# Mutating a nanobody against a DUF6883 domain

The target is a bacterial DUF6883 domain-containing protein: MKIPNDSLAYIPPGKLTAHLLSETHSVGKSKAKLFRSIGYNELNISLLKEGLLSIAHNEEILDAQSSEHGVKYLVEGLLQTPAGGTLKIRTIWIIDKGQDRPRFVTAYPV

The starting nanobody, numbered sequentially along its chain: QVQLQESGGGLVQAGGSLRLSCAASGSSRSIAAMGWYRQAPGKQREFVAISASSGTYYAGSVKGRFTISRDNAKNTVYLQMNSLEPEDTAVYYCNVAVRFNEYWGQGTQVTVSA

Predicted complex (target, then binder):
Amino acid sequence: MKIPNDSLAYIPPGKLTAHLLSETHSVGKSKAKLFRSIGYNELNISLLKEGLLSIAHNEEILDAQSSEHGVKYLVEGLLQTPAGGTLKIRTIWIIDKGQDRPRFVTAYPV
Amino acid sequence: QVQLQESGGGLVQAGGSLRLSCAASGSSRSIAAMGWYRQAPGKQREFVAISASSGTYYAGSVKGRFTISRDNAKNTVYLQMNSLEPEDTAVYYCNVAVRFNEYWGQGTQVTVSA
């Protein structure tokens, strides 16, 4: 079973730069050096976006969590990295209550 | 639900070695990836190393000097730190992700004196 409406999955504008590639982000989660070390940057960020969306479109749900705010879905897949090789990554998507499009929340390597 | 306990920090002279440990408890599920971050005084927390099923990854500043390993039976990750430099002085934090949550340890201090 895939994420409901997987073809409608989206990544909010600026989410990747602010969350995954920002070296100046003030929260206690600095993933920027990891993603930059495998070759992602502002010039090729579309590759990261395409890879994350491909995972949402093509992979099956590994886990789901319901709440009063909506349903989160965990989907896992492979990214082809600009530095060469692959990274296995888990992605988290949410369908907010009253909405129908899966929205990207975060990702972490596995 | 998941609790992390770091240990192994301390004071060491430049060129020395330390081994950090982080034990994870409270999860009945296998933890797929465990990692280390560090925060020096006045700086943002930065990535150091991660052990994942797809491989191990290191920050450029520690590659070749630090080695991450894990004991899956104990849900414990280790960071062997060799050839330590004063610039490695920081609080080192263990990090894991399980399902939809991330968990952080309380940190262990590493101080490298000239």

All structures and binding effects here are computed, not measured in a laboratory.

## 1. Position 100 in CDR3

Would tyrosine in place of Phe100 hurt the binder's grip?

Result: Yes, predicted binding is far weaker. Phe100 nestles among the target's Asp63, Ala64, Gln65, Lys72, Tyr73, Leu74 and Ile92, whereas the mutant has no reliable modelled pose. The site may lack room or a partner for the added hydroxyl.

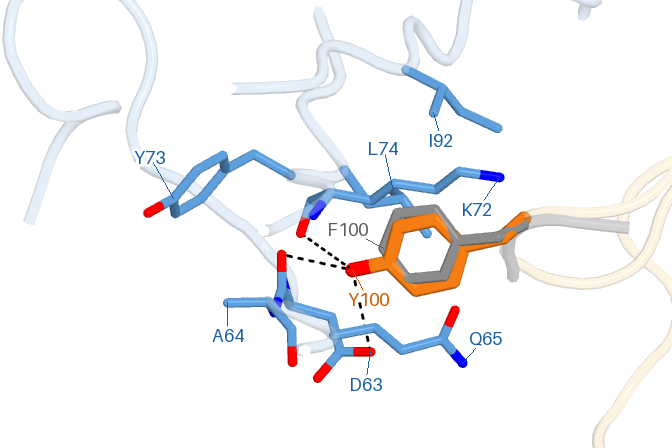
Tyrosine (orange) in place of Phe100 (gray), with target residues in blue, including Gln65, Lys72, Leu74 and Ile92. Only one of the repeated predictions is pictured each time, with dashes for its possible hydrogen bonds; only those that persist from model to model count as bonds in the text.

## 2. Position 53 in CDR2

With tryptophan in place of Ser53, does the binder hold on as well as before?

Result: No, it is predicted to hold less well. Ser53 hydrogen-bonds to the backbone of the target's Val110, but the mutant cannot be placed with confidence. The large ring may crowd this close approach.

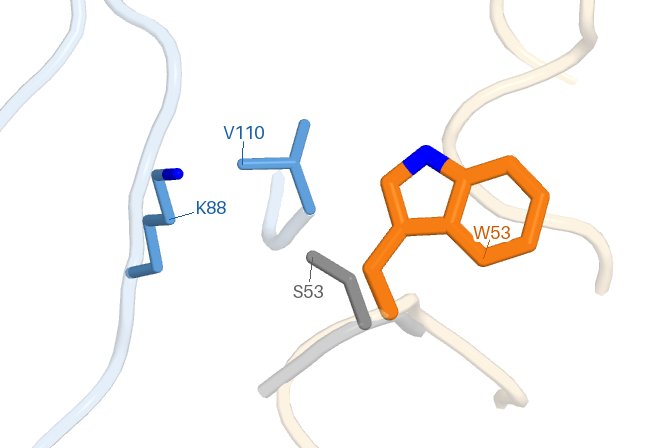
Tryptophan in place of Ser53, with the target's Lys88 and Val110.

## 3. Position 97 in CDR3

Claim: serine in place of Ala97 makes a better binder. Agree or disagree?

Result: Agree, predicted binding improves, and this mutant becomes the best design so far. Both side chains rest against the target's Tyr108. Elsewhere, the binder's Arg29 loses its salt bridge to target Asp63, and its Gln44 loses a hydrogen bond to target His25. The contacts do not explain the gain.

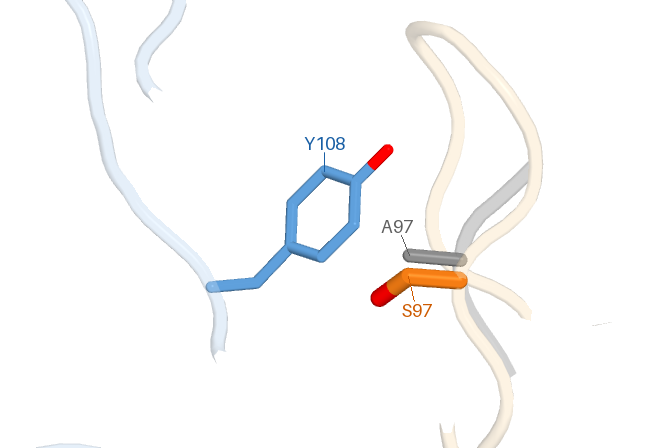
Serine in place of Ala97, with the target's Tyr108.

## 4. Positions 33 in CDR1 and 99 in CDR3

Do leucine in place of Ala33 and lysine in place of Arg99 together damage binding?

Result: They do; predicted binding suffers badly, and no dependable pose emerges. Ala33 only grazes the target's Pro109 and Val110, while Arg99 forms a salt bridge with Asp63 and a backbone hydrogen bond to Tyr108. Leucine adds bulk and lysine shortens the charge's reach, but their effects cannot be separated.

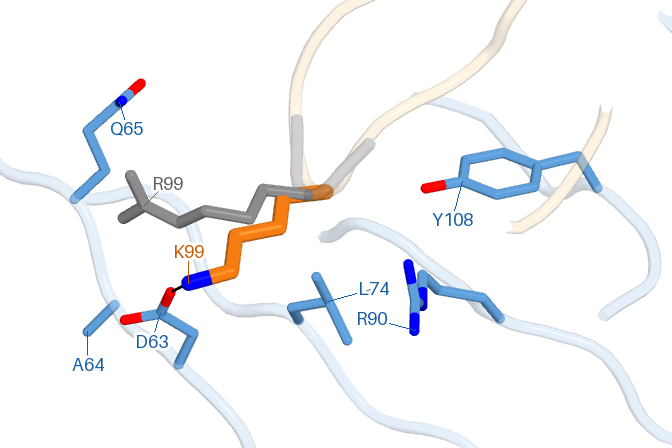
Lysine in place of Arg99, with target residues including Asp63, Arg90 and Tyr108.

## 5. Position 99 in CDR3

Is glycine in place of Arg99 expected to increase affinity?

Result: No, a decrease is expected. Glycine keeps the backbone hydrogen bond to the target's Tyr108 but gives up the salt bridge to Asp63. The binder's Arg29 takes over that pairing, apparently without making up the loss.

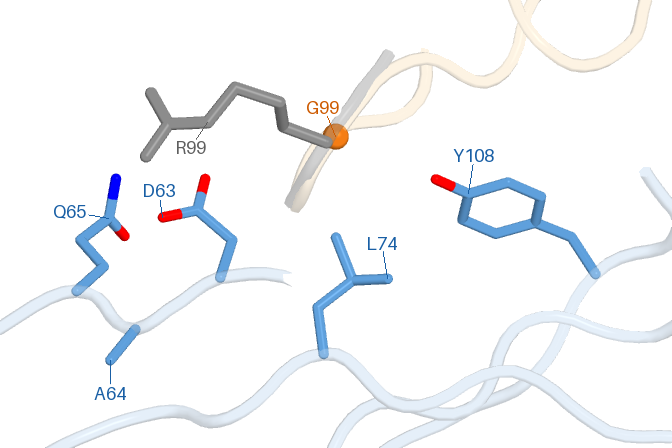
Glycine in place of Arg99, with target residues including Asp63 and Tyr108.

## 6. Position 29 in CDR1

Does the binder bind better with tyrosine in place of Arg29?

Result: No, it is predicted to bind worse. Arg29 only brushes the target's Asp63, and tyrosine finds no lasting contact. The binder's Ser53 also loses its hydrogen bonds to target Val110. Removing a positive charge near Asp63, or shifting the loops, may be responsible.

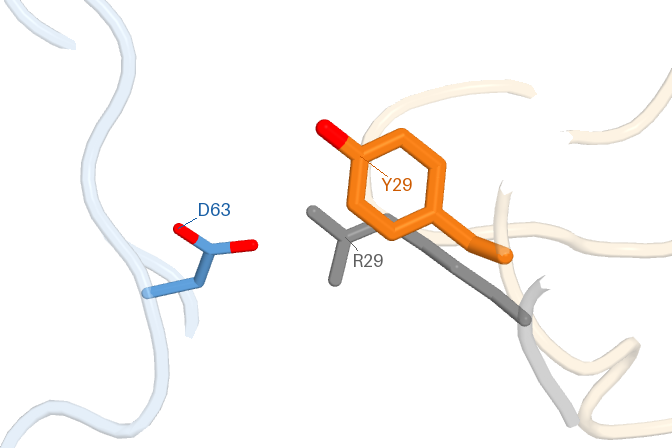
Tyrosine in place of Arg29, with the target's Asp63.

## 7. Position 33 in CDR1

Would phenylalanine in place of Ala33 weaken the binder's grip?

Result: Yes, sharply, according to the prediction. Alanine lies at the edge of the target's Pro109 and Val110, and with phenylalanine the complex has no trustworthy pose. Together with the earlier leucine-bearing mutant, this suggests little room here.

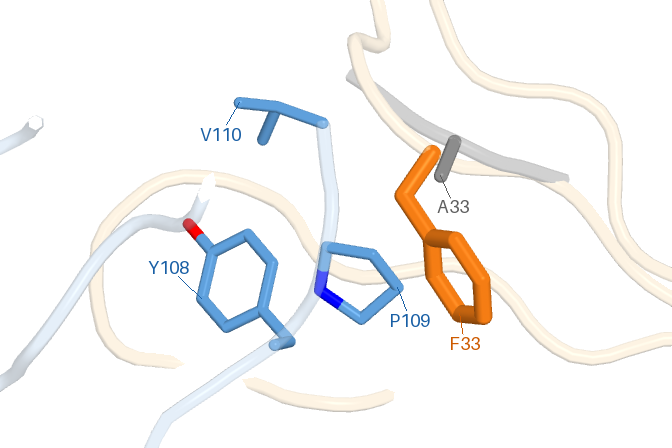
Phenylalanine in place of Ala33, with the target's Tyr108, Pro109 and Val110.

## 8. Position 57 in CDR2

With histidine in place of Tyr57, does the binder still hold on as well?

Result: Yes, about as well in the model, and the mutation is not kept. Tyrosine lies against the target's hydrophobic Leu34, Ile38 and Leu87, while the smaller, more polar histidine only skims Ile38, Thr86 and Leu87. The tyrosine ring therefore seems dispensable.

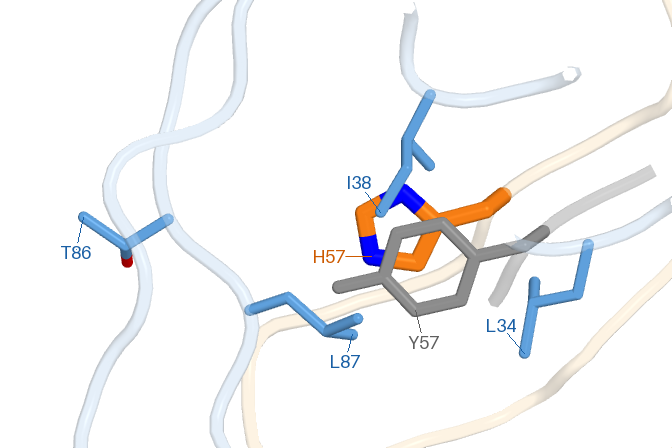
Histidine in place of Tyr57, with the target's Leu34, Ile38, Thr86 and Leu87.

## 9. Position 53 in CDR2

Claim: asparagine in place of Ser53 improves on the best design so far. Agree or disagree?

Result: Disagree; predicted binding is about equal, and serine stays. Asparagine gives up serine's hydrogen bonds to the target's Val110 and makes only light contact. Those bonds seem unnecessary, so tryptophan's earlier cost more likely reflects its bulk.

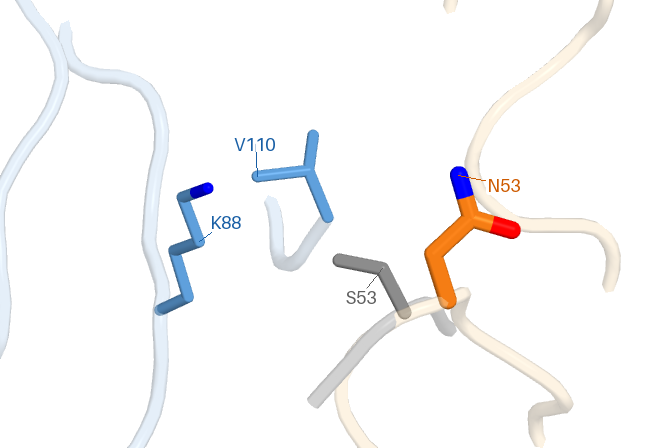
Asparagine in place of Ser53, with the target's Lys88 and Val110.

## 10. Positions 57 in CDR2 and 99 in CDR3

Do isoleucine in place of Tyr57 and glycine in place of Arg99 together harm binding?

Result: They don't; predicted binding improves, and both mutations enter the best design so far. Like tyrosine, isoleucine meets the target's Leu34, Ile38 and Leu87. Glycine again keeps the bond to Tyr108 and leaves Asp63 to the binder's Arg29. The binder's Ala52 gains contact with target Pro109, while its Ser53 loses a hydrogen bond to Val110.

This mutant differs from mutant 5 only at position 57, so isoleucine makes the difference when Gly99 is present. Its branched hydrocarbon may fit the hydrophobic patch better.

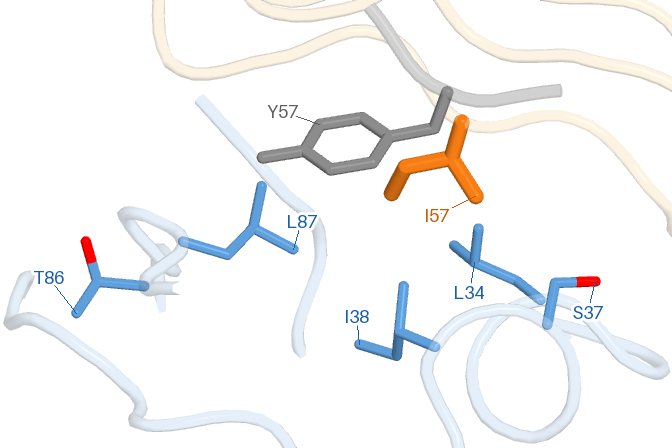
Isoleucine in place of Tyr57, with target residues including Leu34, Ile38 and Leu87.

## 11. Positions 53 and 59 in CDR2

Are tryptophan in place of Ser53 and asparagine in place of Ala59 expected to raise affinity?

Result: No, a large decrease is expected. Tryptophan loses serine's backbone hydrogen bond to the target's Val110, and position 59 trades a faint contact with Ser37 for one with Lys33. The binder's Phe47 and Ser54 pull away from target Ser37 and Lys88, respectively. Tryptophan's earlier showing makes it a suspect, but asparagine may contribute.

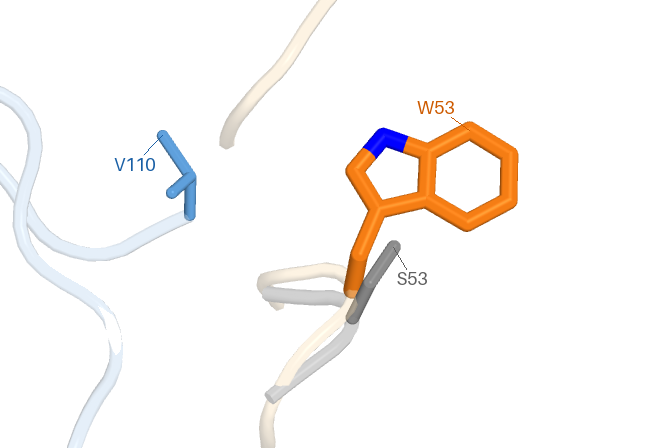
Tryptophan in place of Ser53, with the target's Val110.

## 12. Position 102 in CDR3

Does the binder bind better with tyrosine in place of Glu102?

Result: No, the prediction is worse. Glutamate forms a salt bridge with the target's Lys31, whereas tyrosine merely leans against it. A neutral ring seems a poor substitute for the opposite charge.

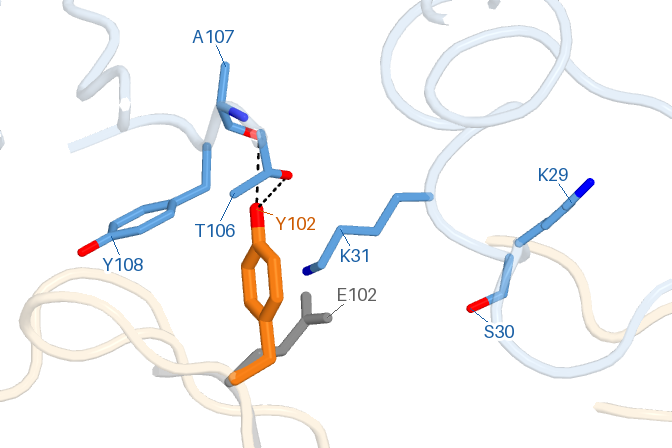
Tyrosine in place of Glu102, with target residues including Ser30, Lys31 and Tyr108.

## 13. Positions 52 in CDR2 and 98 in CDR3

Would phenylalanine in place of Ala52 and methionine in place of Val98 hurt the binder's grip?

Result: Yes, predicted binding is much weaker. Alanine sits against the target's Pro109 and Val110; phenylalanine keeps Pro109 but leaves Val110 for Leu34 and Leu87. Methionine, like valine, hardly reaches Tyr108.

Although the binder's Ser53 regains a hydrogen bond to Val110, its Phe47 loses target Leu34 and Ser37, and its Ile50 loses Pro109. The new ring may displace these neighbours, but neither mutation is tested alone.

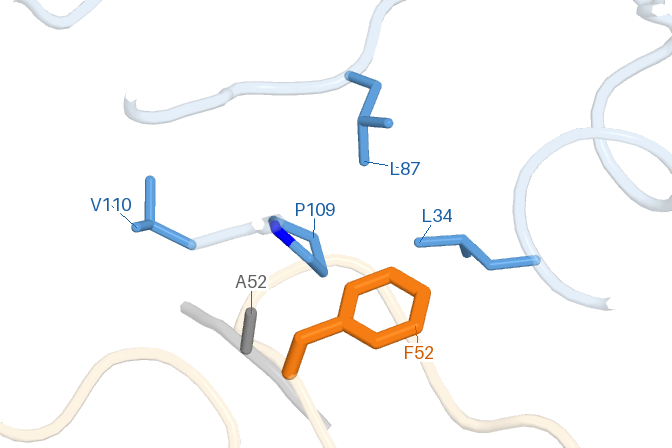
Phenylalanine in place of Ala52, with the target's Leu34, Leu87, Pro109 and Val110.

## 14. Position 32 in CDR1

With proline in place of Ala32, does the binder hold on as well as before?

Result: Yes, and the prediction is even better, making this the best design so far. Proline rests on the target's Val110, as alanine does. Elsewhere, the binder's Arg29, Phe47 and Ile57 lose their respective links to target Asp63, Ser37 and Leu34. The contacts do not account for the gain, though proline may stiffen the loop in a useful shape.

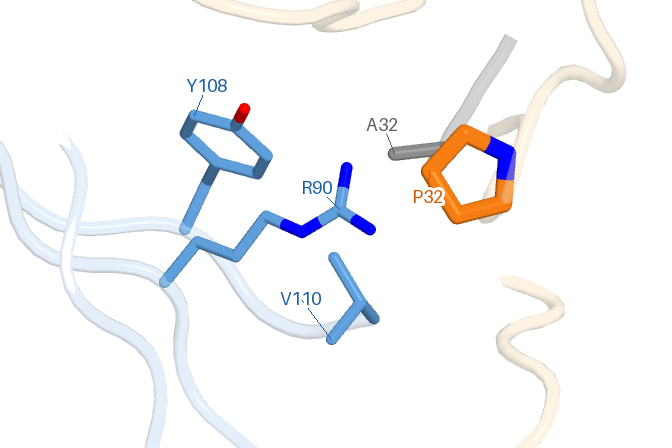
Proline in place of Ala32, with the target's Arg90, Tyr108 and Val110.

## 15. Position 100 in CDR3

Claim: valine in place of Phe100 makes a better binder. Agree or disagree?

Result: Disagree; it is predicted to bind far worse. Valine retains the target's Gln65, Lys72 and Ile92 but loses Asp63, Ala64, Tyr73 and Leu74, so it is probably too small for the site. The binder's Arg29, Pro32 and Ile57 pick up target Asp63, Arg90 and Leu34, respectively, without rescuing it.

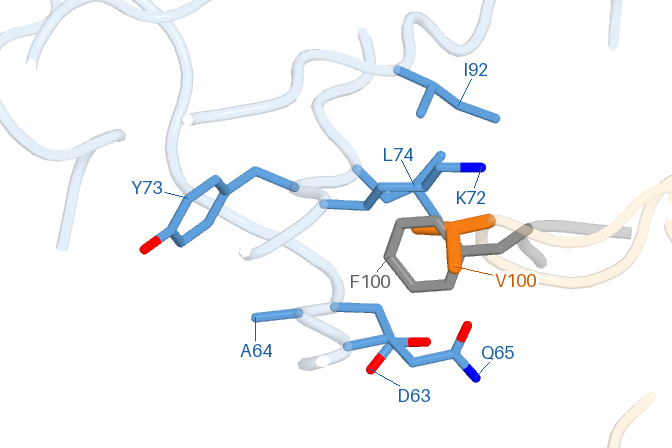
Valine in place of Phe100, with target residues including Gln65, Lys72, Leu74 and Ile92.

## 16. Position 97 in CDR3

Does alanine in place of Ser97 damage binding?

Result: It does; predicted binding suffers. Either residue touches the target's Tyr108, and the mutant even gains a salt bridge from binder Arg29 to target Asp63 and a backbone hydrogen bond from binder Ser53 to target Val110. Serine's hydroxyl again appears useful, for reasons the contacts do not reveal.

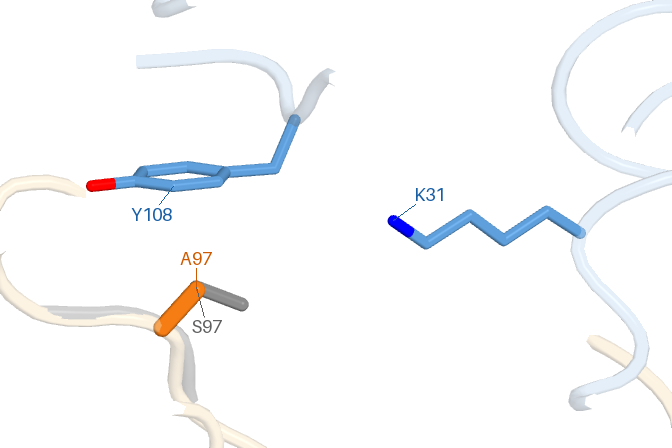
Alanine in place of Ser97, with the target's Lys31 and Tyr108.

## 17. Positions 97 and 100 in CDR3

Are threonine in place of Ser97 and leucine in place of Phe100 expected to increase affinity?

Result: No, a steep drop is expected. Threonine stays against the target's Tyr108, and the binder's Ser53 regains its backbone bond to Val110. Leucine covers much of phenylalanine's site but misses the target's Asp63 and Tyr73. Losing the ring is a plausible cause, though threonine's share is unknown.

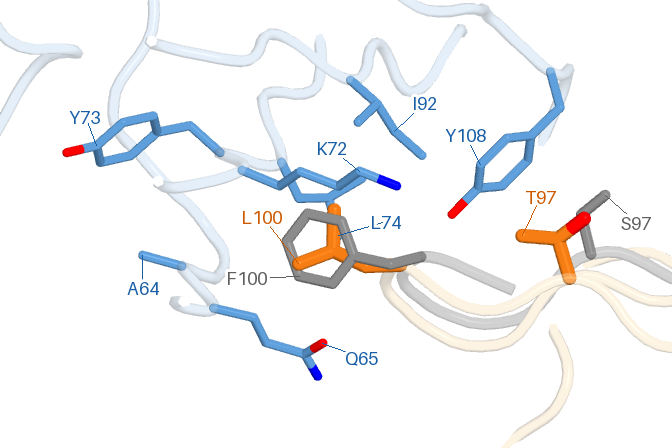
Threonine in place of Ser97 and leucine in place of Phe100, with target residues including Lys72, Leu74, Ile92 and Tyr108.

## The final design and what the target wants

The best design overall is mutant 14, which carries Pro32, Ile57, Ser97 and Gly99 and is predicted to bind far better than the starting nanobody.

Its sequence: QVQLQESGGGLVQAGGSLRLSCAASGSSRSIPAMGWYRQAPGKQREFVAISASSGTIYAGSVKGRFTISRDNAKNTVYLQMNSLEPEDTAVYYCNVSVGFNEYWGQGTQVTVSA

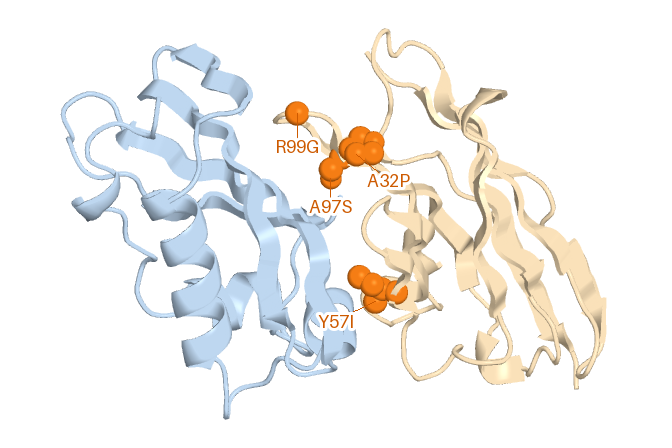
The final complex, with the target pale blue, the binder pale orange and the side chains that differ from the start as orange spheres.

The predictions favor phenylalanine at binder position 100, filling the site around the target's Gln65, Lys72, Leu74 and Ile92. They also favor compact residues along the target's Tyr108 to Val110: Pro32, Ala33, Ala52 and Ser97, with Ser54 and the backbone of residue 99 supplying hydrogen bonds. Hydrophobic Ile57 suits the target's Ile38 and Leu87, and Gly99 appears in an improved design only alongside it. Negatively charged Glu102 is preferred over tyrosine near the target's Lys31.

The binder's framework also takes part in the modelled interface, though it is never varied. Tyr37 meets target Ser30, Gln44 hydrogen-bonds to Thr24 and His25, Glu46 pairs with Lys33, and Phe47 lies against Lys33 and Leu34.

The predictions argue against replacing Phe100, against tyrosine at 29, and against large rings at 33, 53 and possibly 52. Extra contacts alone are a poor guide: the salt bridge from binder Arg29 to target Asp63 comes and goes without tracking predicted binding.